# Side-chain replacements in a minibinder against MT1330

The target was the uncharacterized protein MT1330 from Mycobacterium tuberculosis.

Target sequence: MFTRRFAASMVGTTLTAATLGLAALGFAGTASASSTDEAFLAQLQADGITPPSAARAIKDAHAVCDALDEGHSAKAVIKAVAKATGLSAKGAKTFAVDAASAYCPQYVTSS

Starting binder sequence: SYVERLRRAHNEFRGIKDKETAAVALMFMRGRIEQYLETAGPSPEERRQISAIFNAMVAYVRSL

Computed backbone of the complex, before any changes:
Amino acid sequence: MFTRRFAASMVGTTLTAATLGLAALGFAGTASASSTDEAFLAQLQADGITPPSAARAIKDAHAVCDALDEGHSAKAVIKAVAKATGLSAKGAKTFAVDAASAYCPQYVTSS
Amino acid sequence: SYVERLRRAHNEFRGIKDKETAAVALMFMRGRIEQYLETAGPSPEERRQISAIFNAMVAYVRSL
């Protein structure tokens, strides 16, 4: 059973610890994409999810965010992730949360 | 081959009976196909086969 503290702590802990990171002045797009991708991949590894490649995992993560942007329910996204990845329902939920946390954090609730 | 794997993915895709879930899964398939087209540079024939399979997936979702 993977910890829910992972999803819950990402907002509070990261924001608090990343106060110095905010001093980066929001220089979008110069180096942040690489570090965001690395953090996402590290989170998947920490959650026990091994994608067939980094590029596949990142592409799938963006598809999660695109579906949420189109207004699809989290339930449908999780089911679609399970079908697309072969992960269990639990693994697919974890993947979707990790993806949203990295690339579209506005959709992650602070449960 | 990629086409063979895509045909297998299509068969599994048709197990999705919920239209919303299938629509989202179709977005994943589109992204994966785009990535393959960008990196592998398949022949015109292979591209035609890929398009046919994807169109069948689209038709399936529309039928739900």

All structures and binding outcomes described here were predicted by computer rather than measured.

## The middle and far end of helix 2

The first variant combined G to E at position 31, R to Y at position 32 and Q to E at position 35, and predicted binding was reduced. In the starting binder, R32 formed a salt bridge with target D60 and a hydrogen bond to the backbone of target A84, while Q35 bonded to the backbone of target A55. The variant could not be placed reliably, so loss of these bonds was only a possible cause.

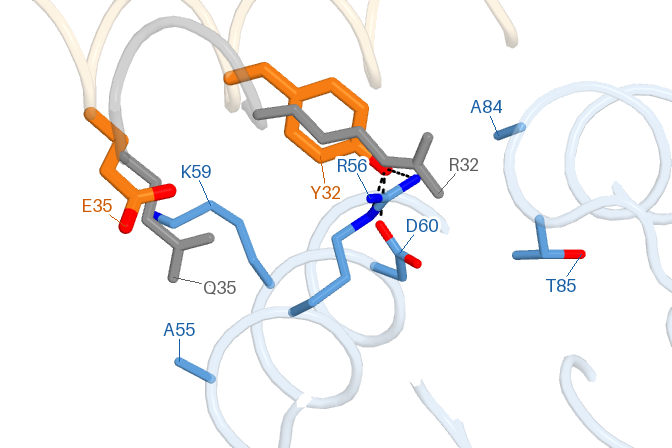
R to Y at position 32 and Q to E at position 35 near target A55, R56, D60 and A84, with old side chains gray, new ones orange and target residues blue. Dashes in these pictures mark polar contacts in a single prediction; the discussion ignores those that don't recur across predictions.

With V to Q at position 24, F to V at position 28 and G to Q at position 31, computed binding fell far below that of the starting design. Binder V24 had rested against target A67, H72, V77 and A80, and binder F28 against target D60, A63, V64, A80, V81 and A84. No dependable complex emerged, perhaps because this largely nonpolar surface was offered a polar amide and less hydrophobic cover.

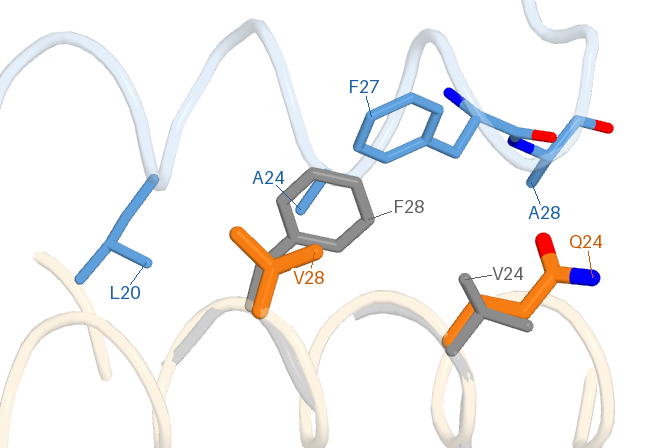
F to V at position 28 and V to Q at position 24, with the old binder laid onto the new pose beside target L20, A24, F27 and A28.

The single replacement Q to L at position 35 was predicted to strengthen binding. Leucine gave up the hydrogen bond to the backbone of target A55 but stayed against that residue, and binder E34 gained a salt bridge with target K59. A nonpolar neighbour for alanine and the new charge pair may together have outweighed the lost bond. This variant became the current lead.

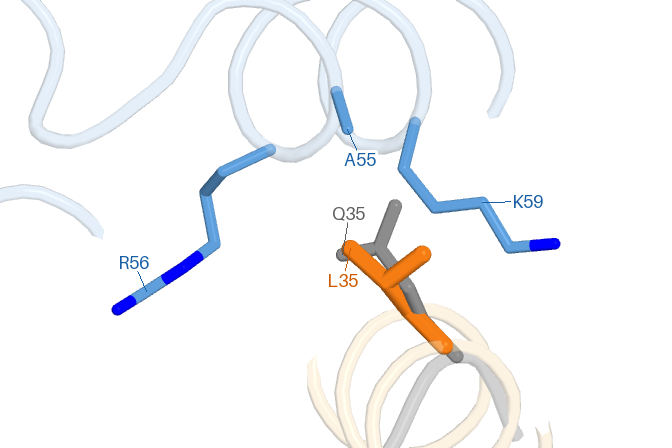
Q to L at position 35, with target A55, R56 and K59.

## Along helix 2 and into helix 1

Predicted affinity decreased sharply when the current lead received E to D at position 20, M to E at position 27 and G to S at position 31. Binder E20 had hydrogen-bonded to target S73, and binder M27 had lain along target D66, A67 and E70. A shorter reach at position 20 and charge repulsion at position 27 were plausible costs, but the new arrangement was too uncertain to show either.

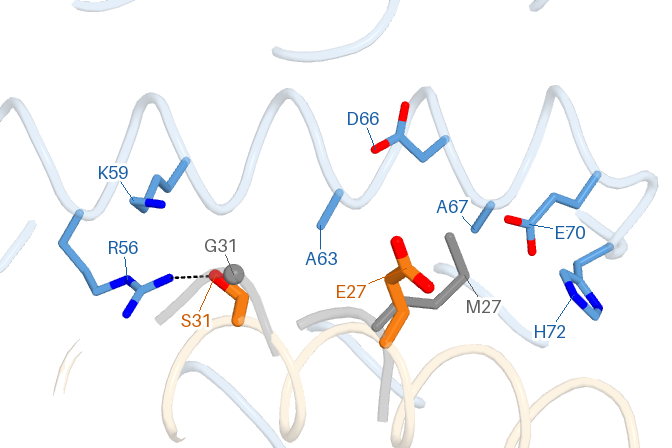
M to E at position 27 and G to S at position 31, near target K59, A63, D66, A67 and E70.

Together, E to D at position 4, G to S at position 31 and L to Q at position 35 left predicted binding essentially unchanged. Position 4, in helix 1, made no lasting target contact in either form, and position 31 still only grazed target K59. Binder Q35 leaned on target K59, which lost its salt bridge to binder E34. New contacts may have compensated: binder E12 formed a salt bridge with target R5, and binder A25 met target A80. The current lead was retained.

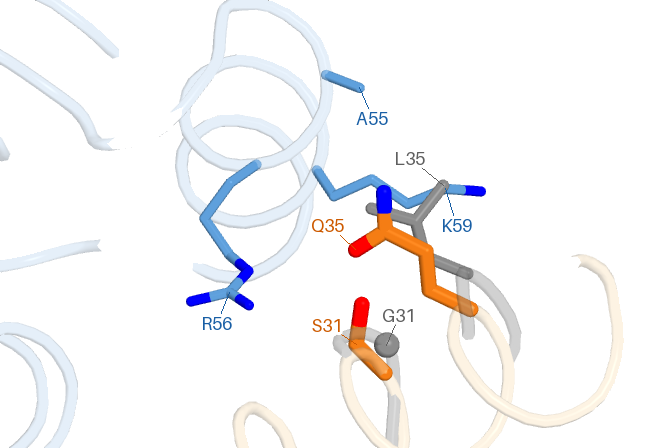
L to Q at position 35 and G to S at position 31, with target A55, R56 and K59.

On its own, E to D at position 20 was predicted to weaken binding. Aspartate stayed against target H72 and A76 and hydrogen-bonded to H72, but lost the bonds to the side chain and backbone of target S73. Being one carbon shorter, it apparently reached this target loop less well in this background. An added contact between binder L35 and target K59 did not make up the difference.

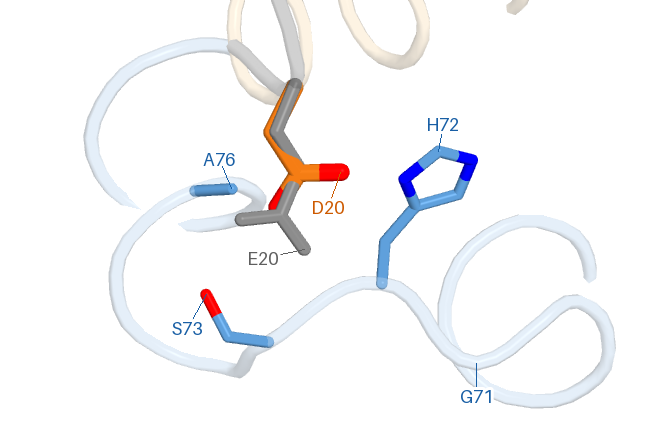
E to D at position 20, beside target G71, H72, S73 and A76.

For G to S at position 31 alone, computed binding went down. Where glycine had only brushed target K59, serine bonded to its backbone, but the salt bridge from binder E34 to that lysine disappeared. Binder R5, R8 and A25 also gained contacts with target L22, L20 and A80, respectively. The lost charge pair may have mattered more than these additions.

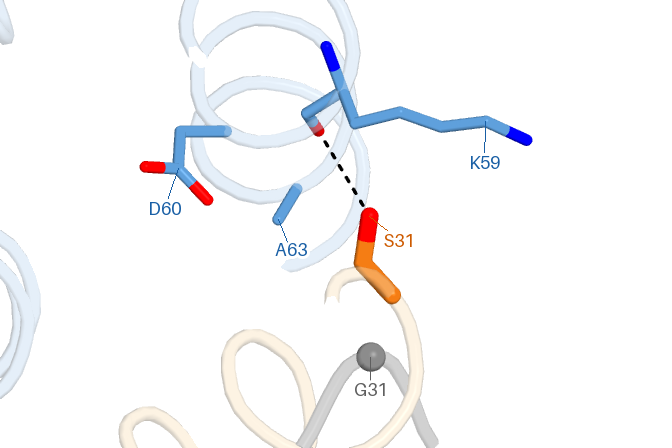
G to S at position 31, with target K59, D60 and A63.

## The start of helix 2 and the preceding loop

Replacement of T to W at position 21 greatly reduced predicted binding. The threonine had sat against target K79 and A80, on the face of a helix. The bulky indole may not have fitted there, although no trustworthy pose was available to confirm a clash.

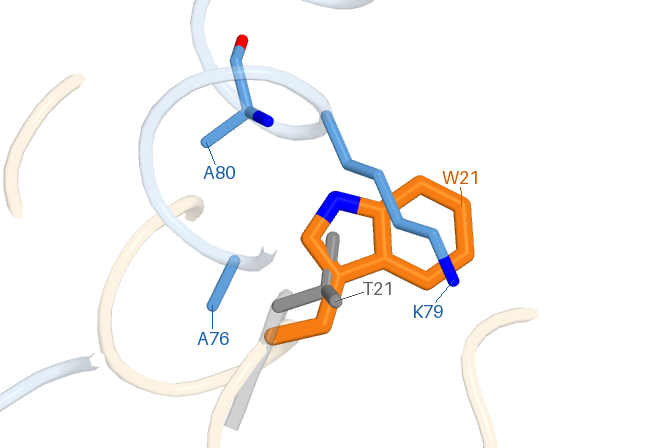
T to W at position 21, near target A76, K79 and A80.

A variant carrying E to D at position 20, T to V at position 21 and M to E at position 27 had about the same predicted affinity as the current lead and was not kept. Binder D20 made only faint contact with target H72 and A76, and binder E27 brought a negative charge close to target D66 and E70. Binder V21, however, added target A76 and K83 to the threonine's contacts, and binder L35 reached target K59. Valine, similar in size to threonine but nonpolar, may have offset the acidic replacements, though it was never tested alone.

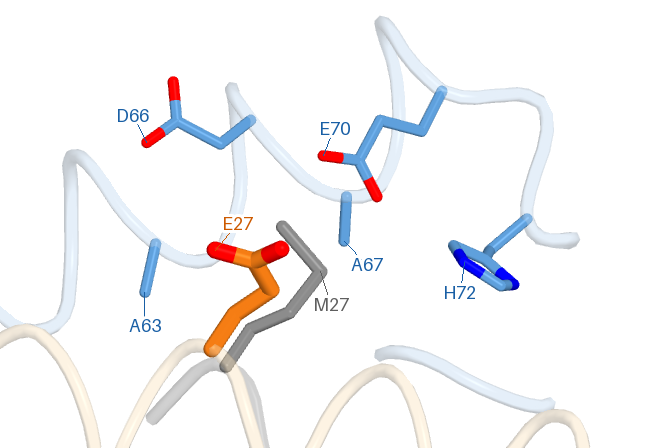
M to E at position 27, with target A63, D66, A67, E70 and H72.

I to Y at position 16, V to L at position 24 and G to D at position 31 were jointly predicted to weaken binding severely. Binder I16, in the loop, had touched target K83, while binder V24 had occupied the patch around target A67 and V77. All three replacements added bulk, so crowding was possible, but without a reliable complex none could be singled out.

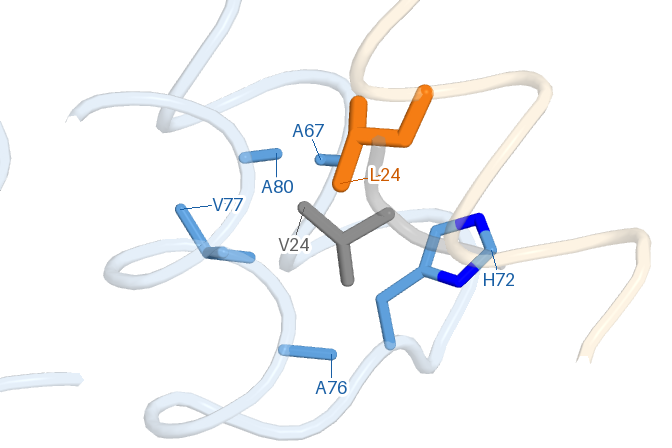
V to L at position 24, among target A67, H72, A76, V77 and A80.

## The polar rim and the nonpolar centre

With E to D at position 12, A to S at position 23 and R to Q at position 32, predicted affinity increased slightly. Binder positions 12 and 23 remained marginal, skimming target K83 and H72, respectively. Binder R32 had paired with target D60 at the price of lying near the positive target R56. Neutral Q32 hydrogen-bonded to D60 and stayed against R56, which binder L35 now touched as well. Relief of repulsion was a reasonable but unisolated explanation, and all three replacements entered the current lead.

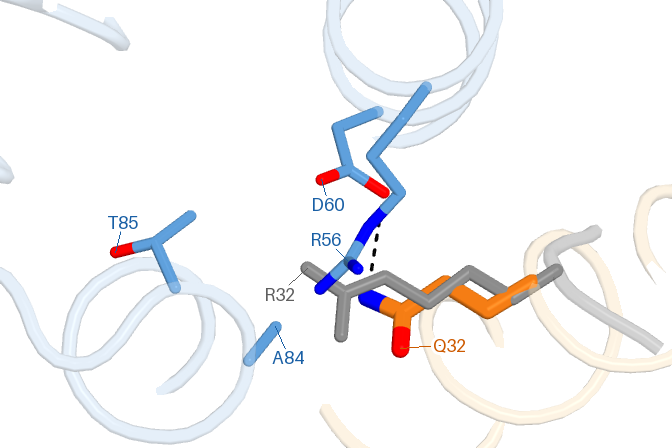
R to Q at position 32, with target R56, D60, A84 and T85.

Computed binding dropped steeply after I to S at position 16, V to S at position 24 and F to V at position 28. These replacements shrank the side chains that had met target K83 and the nonpolar surface around target V77, A80 and V81. The binder's placement became uncertain, possibly because too little hydrophobic contact remained.

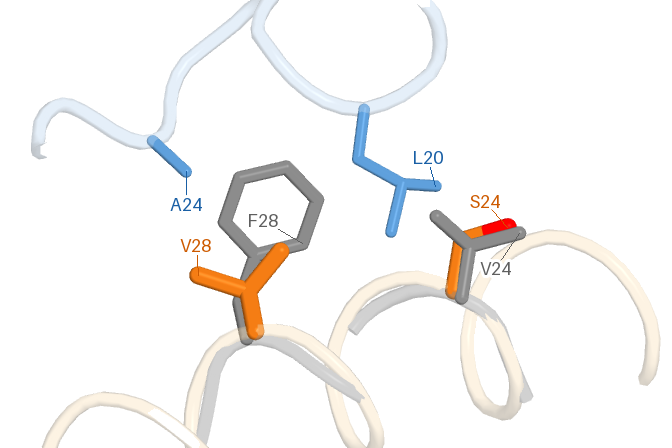
F to V at position 28 and V to S at position 24, with the old binder superimposed on the new pose near target L20 and A24.

The combination of E to Y at position 20, V to M at position 24 and L to E at position 35 reduced predicted binding by a wide margin. It removed the carboxylate that had bonded to target S73, lengthened the side chain facing target V77, and put a charge where leucine had met target A55 and R56. No credible bound structure was obtained to separate these effects.

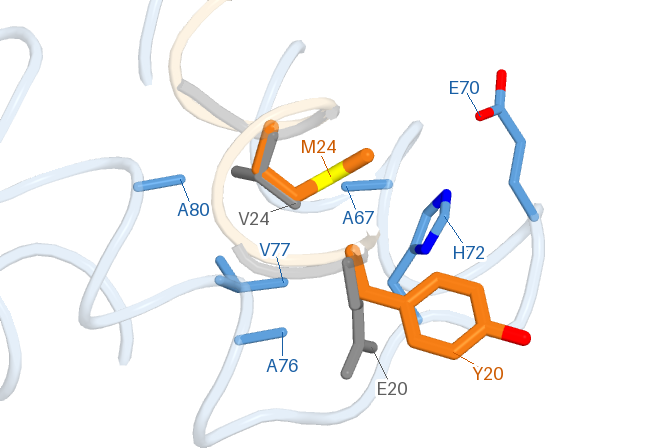
V to M at position 24 and E to Y at position 20, with the old binder overlaid on the new pose beside target A67, H72, A76, V77 and A80.

Predicted binding was improved by E to D at position 20, V to A at position 24 and F to I at position 28. Binder A24 kept only target H72 and V77 as partners, and binder I28 kept target A63, A80, V81 and A84. Binder D20 now hydrogen-bonded to target H72 as well as to the side chain and backbone of target S73. Binder T21, M29 and Q32 gained contacts with target A76, A84 and D60, respectively. The smaller central side chains may have let helix 2 settle closer, which would explain why aspartate, unfavorable alone, reached S73 here. All three replacements were kept.

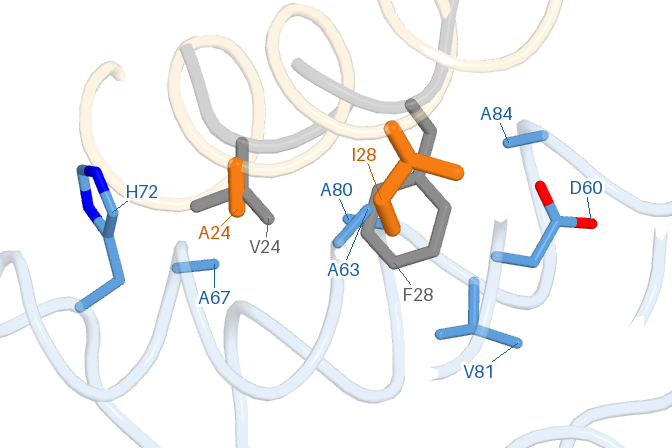
F to I at position 28 and V to A at position 24, near target A63, A67, H72, A80, V81 and A84.

## The interface as a whole

This last variant was the best overall, with predicted binding far stronger than that of the starting design. It differed by carrying D12, D20, S23, A24, I28, Q32 and L35.

Final binder sequence: SYVERLRRAHNDFRGIKDKDTASAALMIMRGQIELYLETAGPSPEERRQISAIFNAMVAYVRSL

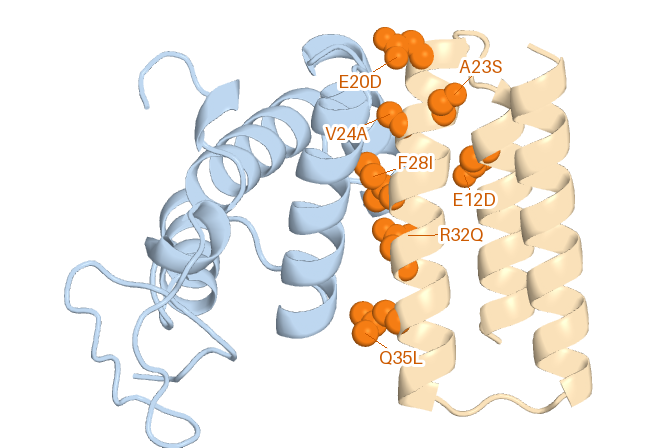
The final complex, with the target pale blue, the binder pale orange and the side chains that differ from the start as orange spheres.

The predictions favored an interface carried by binder helix 2, with compact nonpolar side chains at positions 24 and 28 facing the target's alanines and valines. Alanine and isoleucine did best there, in company with aspartate at position 20; with the larger original pair, glutamate was preferred for reaching target S73. The favored design also had a small branched residue at position 21, uncharged methionine at 27 beside target D66 and E70, a neutral hydrogen-bond donor at 32 for target D60, glutamate at 34 for target K59, and leucine at 35.

The predictions argued against tryptophan at position 21 and against serine alone in place of glycine at 31. Polar or longer residues at 24, valine at 28 and acidic residues at 31 or 35 appeared only in variants with reduced predicted binding, though always alongside other replacements.